Q: The target is a bacterial protein containing a glycosyl transferase family 1 domain, and the binder is an 85-residue minibinder.

Target sequence: MGKEIIIVTISLGNDGAERILTELARQWHHDGHEITVIQTSPNRYGTEYALPEGIEQIQIHTTSSNKILRFLQEIKALIGILKQRPNATCLSFLSASSFILAISSWFVKNRMVFSERNNPRKVPVGKHQQILRNFAFRFADAIVFQTEDAKSYFSNSIQRRGHIIPNPINGNLPEPYEGEREKIIVTACRLHPQKNLPMMINAFSMLADEFKEYKLVIYGQGVLEDELRQQIANLGLADRVLLPGFATNILEQERPCTMFVSSSDFEGISNSMLEAMGMGLPVVVTDCPVGGARMVIQDGVNGLLVPVGDTKTMYEKMKSILASPELAKRISVEAIKVRDTFPLSKIAKRWIDIL

Starting binder: MSNFTAYSRLKDDGYYALVVFALIDGYYQAVDYYDGDVDNAEEIAKELLEKYISKDPELEFFVLYLDEDGDAFVLTKDGVEELDF

This is the structural model for those sequences.
């Protein structure tokens, strides 16, 4: 018997959390669950990710010139829909839609499920949005966190209702590469301070003379591009550290590389890390808050962990992979197993157990 | 109010369900909430509304709250009205 699930959101198409929610909604629909998507703000965002025709989409409209009354109209409209569907579970990933659902819960009996998708100590940046999130979570029947570290930020009452469900792996992930790997150390990310790419570049600079055939390739775009090019030039590594920009088919570009690296100061669960592991790349990643890497990686077995900001350890771990094909192969074989642990179908069923 | 709706949720977090809103940059934003035992929800709502109006008299504020019986209200500068959606 399928569940009835109502997703309340502003949009489904603009970020990683919304991509995951869209993929889950598609999987739940495929599995025979009844899915409805309610959007609360029609003019903010488009729907970037396609949904199957069997998923109902409802747009809430408001008409009052009074700003308090428009806000109350949104809540009243949502309550009206929910009262017609008393057995549905309500789900939200966004703090604003979670807040509207929390107020609605004063008037309806629907099960309320909300989720934290990032580092709650850092995101959202705005104080008022953090107040909205904290308030909303007090009215949830269940809250889904990606990691224990993310859950540990919240009060004991919220933690008791908390569940740990990681992100699913990409369902269209290429098979692991079987040939001779290219002598490339790779990453793909926004060129943003959070990613601490200066540390990665410094760690590579310590390898550069010993491993002359290797290049570091950093795919992506962002505010740090000019700063990173200056650092690379100052190190004399312009022919060794490449910033090619955004790449279509990024997974195919990464697939034949020797190693994936990530130096982030904080992450949720990195989709890039999971994808690299599933393609059989040895990974060297920081063990950053909110603990997503340590939840997936057992250091020395299926990947290598580096303390945040520890350039020397990153260099040493990268070197160990380059210097030992046997270690690289052992790590690769174990890393591929994330395909069996984090498949979309399995993750989607874990959500159903809570919904 | 239903016994397993807002009132049931309040018991896990103590007796709280009071949120102060401000209109900031065209959006209603939560600027405070009360997280403690509630013996008189309306009195606490009035005190918080007066506090925020006093701090920022140019902003529009209102309070949404549940009372001790689980009935829901909106409080503005113009008074209190029960919500019965």
């Amino acid at each position: 018997m399928g569940k009835e699930i109502i997703i309340v959101t502003i949009s489904l198409g603009n970020d990683g959390a919304e991509r995951i929610l869209t993929e889950l909604a598609r999987q739940w629909h495929h599995d025979g669950h009844e899915i409805t998507v309610i959007q609360t703000s029609p003019n903010r965002y488009g729907t970037e990710y396609a949904l199957p025709e069997g998923i109902e989409q409802i747009q809430i409209h408001t008409t009052s010139s009074n700003k308090i009354l428009r806000f109350l109209q949104e809540i009243k409209a949502l309550i009206g829909i929910l009262k017609q569907r008393p057995n549905a579970t309500c789900l939200s990933f966004l703090s604003a839609s979670s807040f509207i659902l929390a107020i609605s819960s004063w008037f309806v009996k629907n099960r309320m499920v909300f989720s934290e998708r990032n580092n709650p100590r850092k995101v959202p940046v705005g104080k008022h949005q953090q107040i909205l999130r904290n308030f909303a979570f007090r009215f949830a029947d269940a809250i889904v966190f990606q990691t224990e570290d993310a859950k540990s930020y919240f009060s004991n009452s919220i933690q008791r209702r908390g569940h740990i469900i990681p992100n699913p792996i990409n369902g269209n992930l290429p098979e692991p590469y079987e040939g001779e790997r290219e002598k490339i150390i790779v990453t793909a990310c926004r060129l943003h301070p959070q990613k601490n790419l200066p540390m990665m570049i410094n760690a590579f600079s310590m390898l550069a003379d010993e491993f002359k055939e290797y290049k570091l390739v950093i795919y992506g775009q962002g505010v740090l591009e000019d700063e990173l090019r200056q650092q690379i030039a100052n190190l004399g590594l312009a022919d060794r550290v490449l910033l090619p920009g955004f790449a279509t088919n990024i997974l195919e570009q990464e697939r034949p590389c020797t190693m994936f690296v990530s130096s982030s100061d904080f992450e949720g669960i990195s989709n890039s890390m999971l994808e690299a592991m599933g393609m059989g790349l040895p990974v060297v990643v920081t063990d950053c808050p909110v603990g997503g890497a340590r939840m997936v990686i057992q250091d020395g077995v299926n990947g290598l962990l580096v303390p945040v900001g520890d350039t020397k350890t990153m260099y040493e771990k990268m070197k160990s992979i380059l210097a030992s094909p046997e270690l690289a192969k052992r790590i690769s074989v174990e890393a591929i197993k994330v395909r069996d642990t984090f498949p979309l179908s399995k993750i989607a069923k874990r959500w159903i157990d809570i919904l | 109010m239903s016994n397993f709706t807002a009132y049931s949720r309040l018991k896990d977090d103590g007796y709280y369900a009071l949120v102060v809103f401000a209109l900031i940059d065209g959006y209603y934003q939560a600027v405070d909430y009360y997280d403690g035992d509630v013996d008189n929800a309306e009195e606490i709502a009035k005190e918080l509304l007066e506090k925020y109006i006093s701090k920022d008299p140019e902003l529009e504020f209102f309070v949404l709250y549940l009372d001790e019986d689980g009935d829901a209200f909106v409080l503005t500068k113009d008074g209190v009205e029960e919500l019965d959606f």

Where does the binder sit?

A: On a mostly helical site, where the target's I68, F71, F99, W106, F107, F135 and F139 offer nonpolar surface alongside its charged R138, D141 and R161. All structures and binding outcomes here are computed, not measured.

Q: True or false: changing the binder's V to I at position 19, A to M at 72 and T to F at 76 would outperform the start.

A: False, predicted binding is far worse. The binder's small A72 rests against the target's W106 and F107, so methionine may crowd them. The model cannot place this design reliably, leaving that a guess.

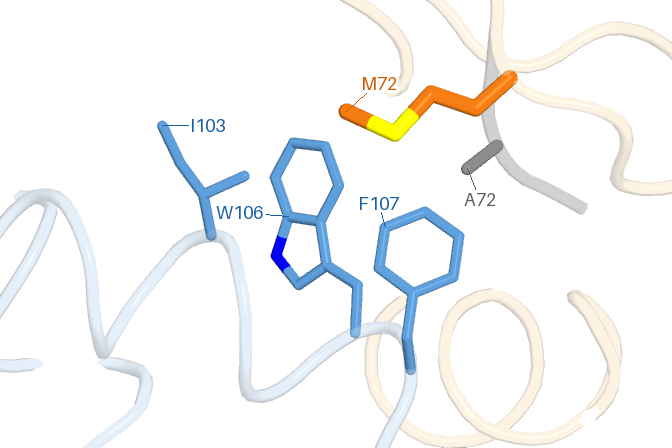
A to M at position 72 near target I103, W106 and F107, with the old side chain gray, the new one orange and target residues blue. In every panel, a dashed line is a polar contact in that particular model; the text counts only contacts that most of the models share.

Q: I'm tempted to skip F to V at position 21, Y to E at 28 and L to A at 83. Would I miss a better binder?

A: No, predicted binding falls steeply. The original residues cover the target's F99, F71 and F107, respectively, and no dependable pose emerges without them. Each change removes nonpolar surface, which probably explains the loss.

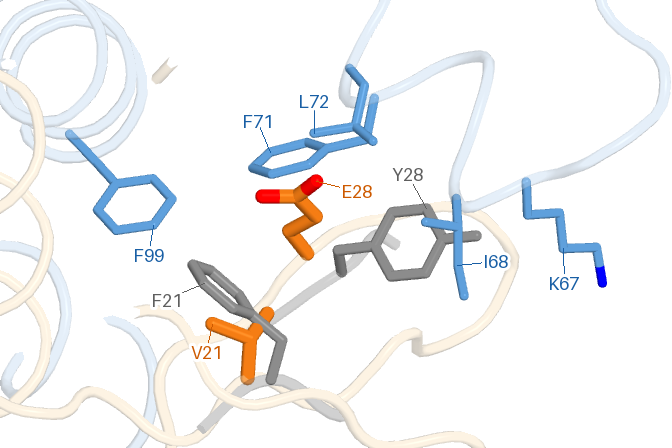
Y to E at position 28 and F to V at 21, overlaid on the earlier pose near target K67, I68, F71 and F99.

Q: Are D to E at position 12, F to L at 21 and L to R at 83 harmful or helpful?

A: Very harmful in the prediction, so the start remains the best design so far. The binder's L83 lies against the target's F107, where a charge may fit poorly, but the new contacts are too uncertain to confirm that.

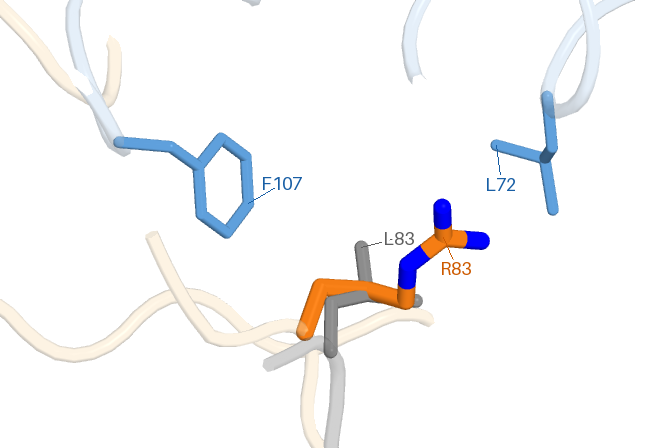
L to R at position 83, overlaid on the earlier pose near target L72 and F107.

Q: Rate T to I at position 5 with Y to N at 16.

A: Beneficial, the predictions suggest, and both carry forward. Threonine only grazes the target's K109, whereas isoleucine nestles against F107, V108 and K109. The binder's R9 also gains hydrogen bonds to the target backbone at S105 and N110. These gains apparently outweigh the losses, which include the tyrosine's packing on the target's F135 and R138.

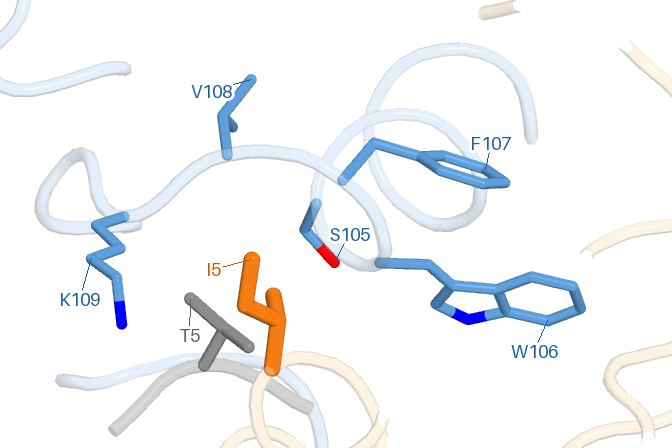
T to I at position 5, near target F107, V108 and K109.

Q: True or false: K to E at position 11, Y to V at 28 and L to R at 64 would beat the best design so far.

A: False, it is predicted to do far worse, with no settled placement. The binder's K11 forms a salt bridge with the target's D141, which glutamate would likely repel. Arginine also brings charge where leucine meets the target's L72.

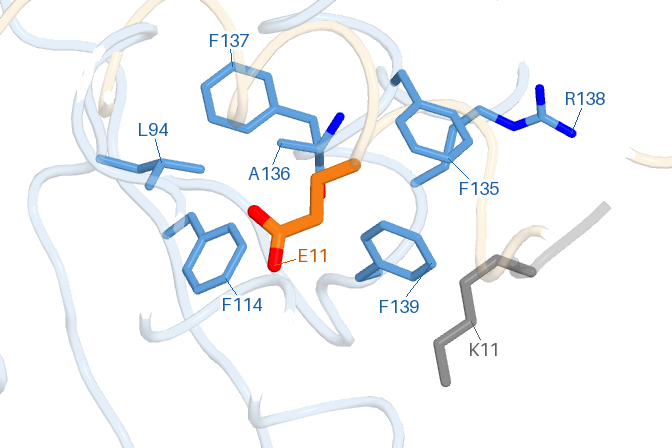
K to E at position 11, overlaid on the earlier pose with target F135, R138 and F139.

Q: Would dropping K to R at position 11, F to L at 21 and L to E at 66 mean missing a better binder?

A: No, modeled binding declines sharply, and the pose is unclear. Arginine preserves the charge at 11, but the binder's L66 leans on the target's W106, and glutamate is plausibly a poor partner for that ring.

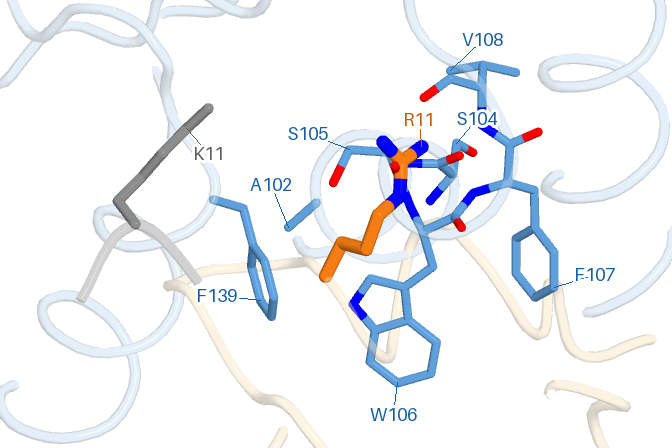
K to R at position 11, overlaid on the earlier pose with target S105, W106 and F139.

Q: Do L to D at position 10 and D to W at 35 help or harm the complex?

A: They are predicted to harm it greatly. The binder's new D10 pairs with the target's R138 and hydrogen-bonds to S157, but gives up packing on F139. Tryptophan loses the old aspartate's salt bridge to target R138 and contact with F135. The new polar contacts seem a poor exchange.

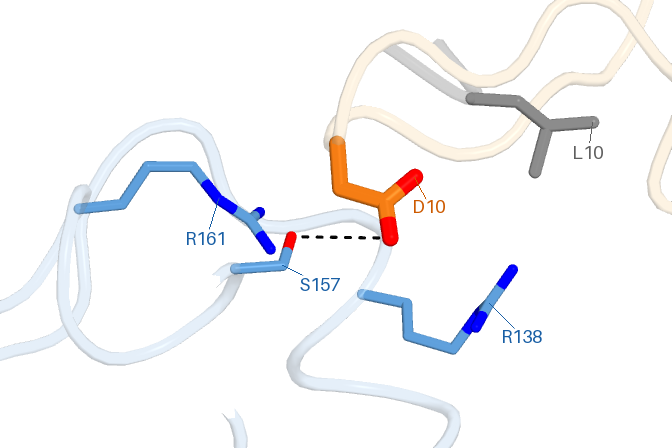
L to D at position 10 near target R138, S157 and R161, with the old binder overlaid on the new pose.

Q: How would you rate D to E at position 12 with D to P at 32?

A: Very harmful, by the prediction, which finds no convincing arrangement. The binder's D12 engages the target's R138 and S157, while its D32 hardly reaches the target. Position 32 lies in a strand, however, where proline could disrupt backbone hydrogen bonding.

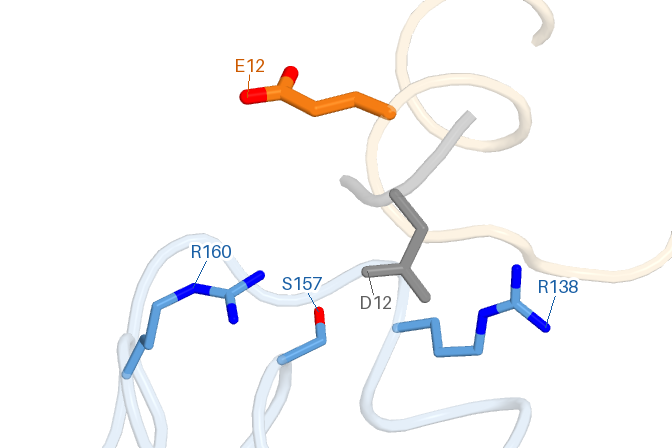
D to E at position 12, overlaid on the earlier pose near target R138, S157 and R160.

Q: Could you say whether V to I at position 19, Y to A at 27 and Y to V at 28 are favorable?

A: Yes, predicted binding improves, and all three are kept. The larger isoleucine, in the first strand, retains the target's I103 and W106 and adds F99 and F135. Alanine lets go of target R44, and valine keeps only F71, while the binder's L23 and E60 pick up target I68. Better nonpolar fit is a reasonable explanation, though no single change can take credit.

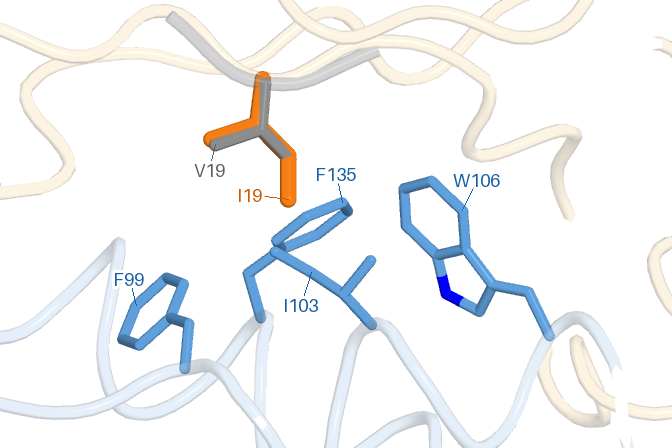
V to I at position 19, near target F99, I103, W106 and F135.

Q: True or false: L to M at position 18, F to L at 21 and V to F at 38 would improve on that.

A: True in the model, making this the best design so far. The binder's L21 meets the target's F99 where phenylalanine meets F71 and I103, and its A17 and I24 gain target F139 and H128, respectively. Methionine just brushes target F135, and position 38 makes no lasting contact, so the benefit may come from repacking.

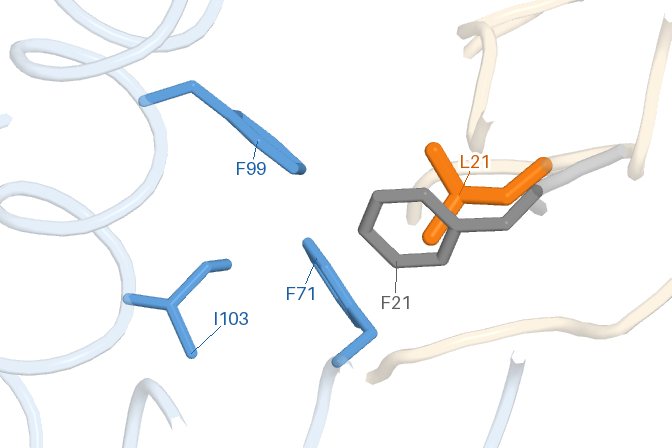
F to L at position 21, near target F71, F99 and I103.

Q: Suppose I leave out S to L at position 2, A to D at 72 and F to Y at 85. Am I losing a better binder?

A: No, binding is expected to be much weaker, and no trustworthy pose appears. Aspartate would put a charge against the target's W106 and F107. Tyrosine adds a hydroxyl where the binder's F85 meets the target's I75, I79 and F107. Either could spoil the nonpolar fit.

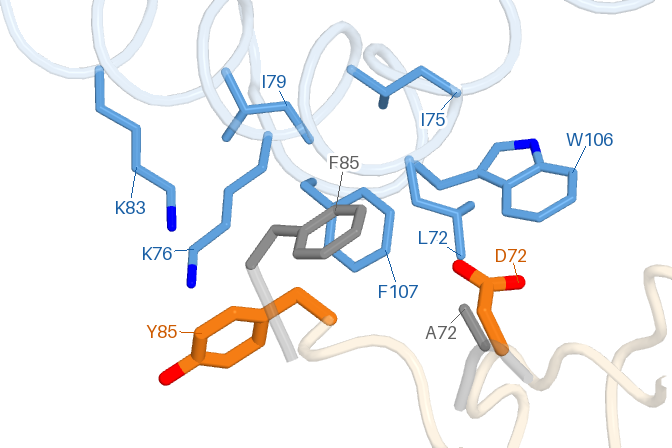
F to Y at position 85 and A to D at 72, overlaid on the earlier pose near target I75, I79, W106 and F107.

Q: Helpful or harmful: D to E at position 12, L to M at 23 and V to I at 31?

A: Neither; predicted binding is about the same, so none is kept. Glutamate moves a hydrogen bond from the target's S157 to S155. Methionine preserves contact with target K67 and I68, and isoleucine with H128, as suits such conservative changes.

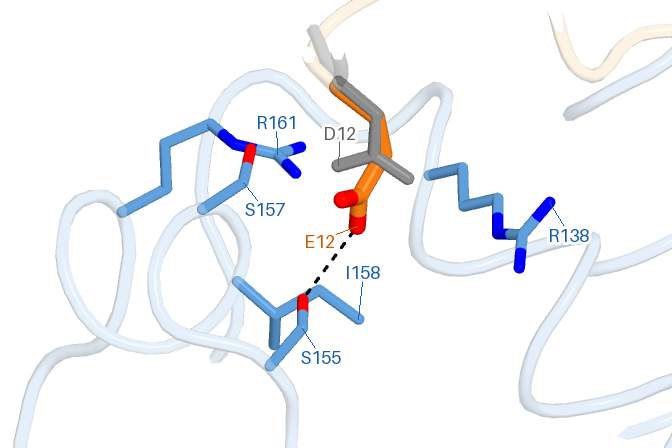
D to E at position 12, near target S155 and S157.

Q: Rate A to G at position 6, N to S at 16 and Y to E at 33.

A: Most likely neutral, going by the prediction, and they are not adopted. Serine retains the backbone hydrogen bond to the target's R138. Glycine nearly loses target W106, and glutamate loses I131, but its new salt bridge with R138 may compensate.

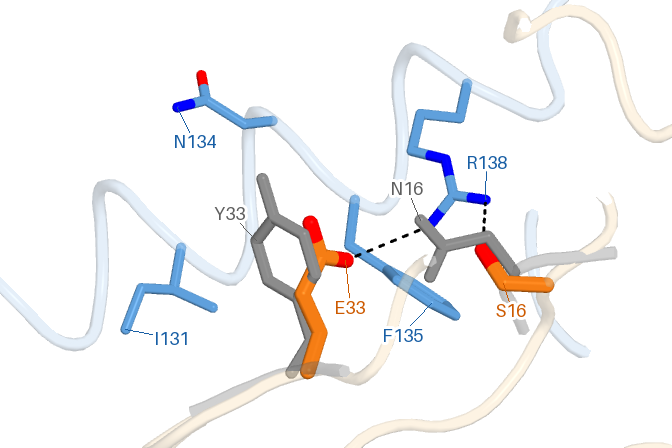
Y to E at position 33 and N to S at 16, near target I131, F135 and R138.

Q: Is a design with D to E at position 12, L to Q at 23 and Y to V at 65 favorable?

A: No, it is computed to be strongly unfavorable, with its position on the target unresolved. Polar glutamine may suit the target's I68 and the hydrocarbon stem of K67 less well than leucine. The binder's Y65 only skims target W106, so contacts say little about that change.

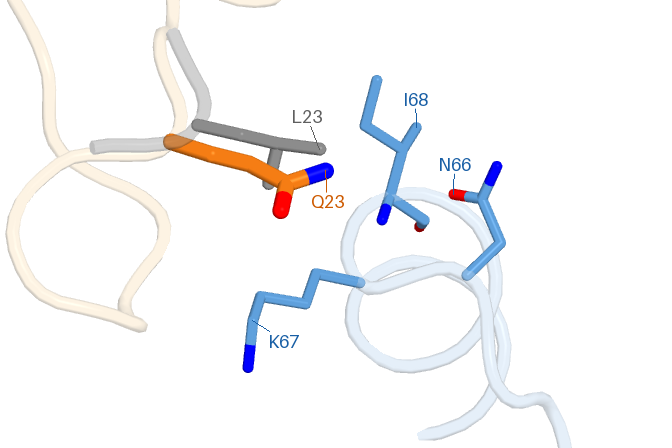
L to Q at position 23, near target N66, K67 and I68.

Q: True or false: L to E at position 23, F to L at 62 and L to V at 66 would outperform the best design so far.

A: False, predicted binding is far poorer. Glutamate keeps the target's K67 but loses I68, and leucine at 62 no longer reaches F71. Valine still touches target W106, so lost packing around I68 and F71 seems the likelier cause.

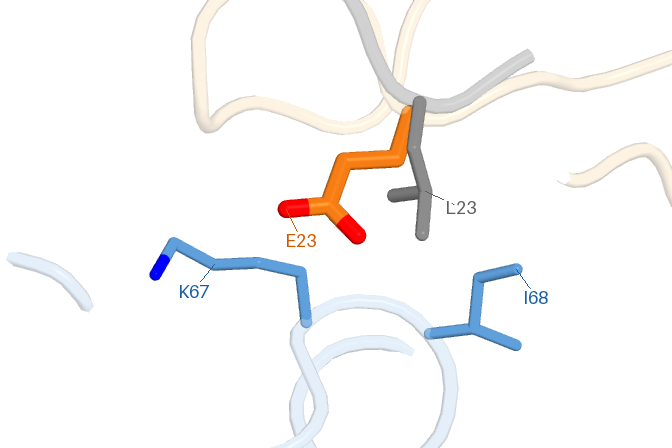
L to E at position 23, near target K67 and I68.

Q: Would I miss a better binder by discarding V to L at position 28, F to L at 62 and L to V at 83?

A: No, modeled binding declines. The binder's L28 adds the target's I68, but its L23 loses that contact, its L62 misses target F71, and its F85 loses a backbone hydrogen bond to target K83. Leucine again looks too small at 62, though it is never tested alone.

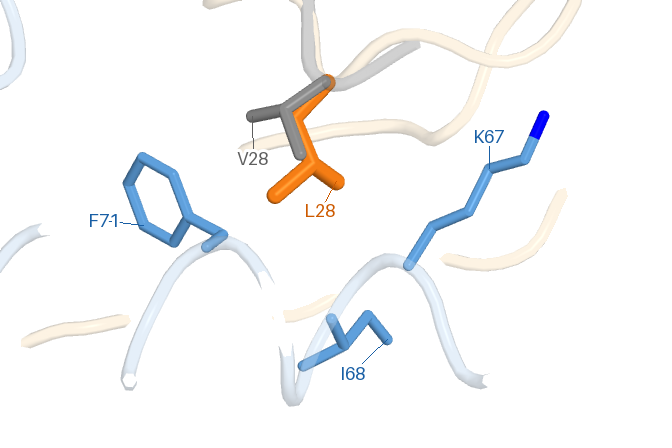
V to L at position 28, near target K67, I68 and F71.

Q: Which design is best overall?

A: The one carrying I5, N16, M18, I19, L21, A27, V28 and F38, predicted to bind far better than the start.

Its sequence: MSNFIAYSRLKDDGYNAMIVLALIDGAVQAVDYYDGDFDNAEEIAKELLEKYISKDPELEFFVLYLDEDGDAFVLTKDGVEELDF

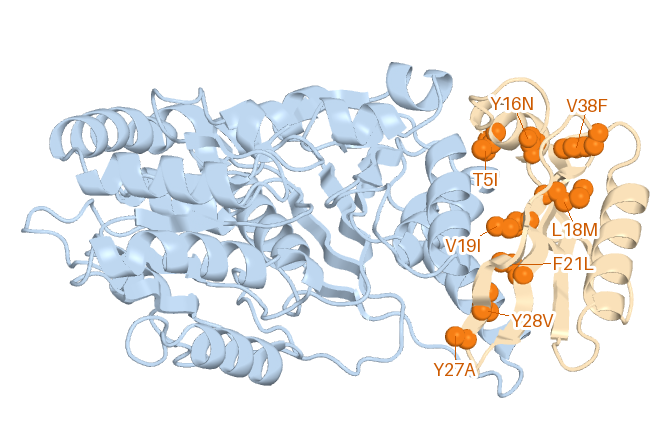
The whole final complex, with the target pale blue, the binder pale orange and side chains that differ from the start as orange spheres.

Q: What does this target want from a binder?

A: The predictions favor broad nonpolar coverage. That means aliphatic side chains at binder positions 5, against target F107 to K109; 10, against F139; 19 and 21, around F99; and 23, against I68. The binder's V28 and aromatic F62 cover target F71, its L64, L66 and small A72 meet the patch of I103, W106 and F107, and its F85 covers target I75 and I79. The binder's positive R9 and K11 complement target D141.

They disfavor designs that put charges at 10, 23, 28, 64, 66, 72 or 83, reverse the charge at 11, shrink 62 or add proline at 32, although glutamate at 33 is tolerated beside target R138. These are inferences from grouped changes: the binder's I19, L21 and V28 each appear in both better and much worse designs, so a poor combination need not condemn every change in it.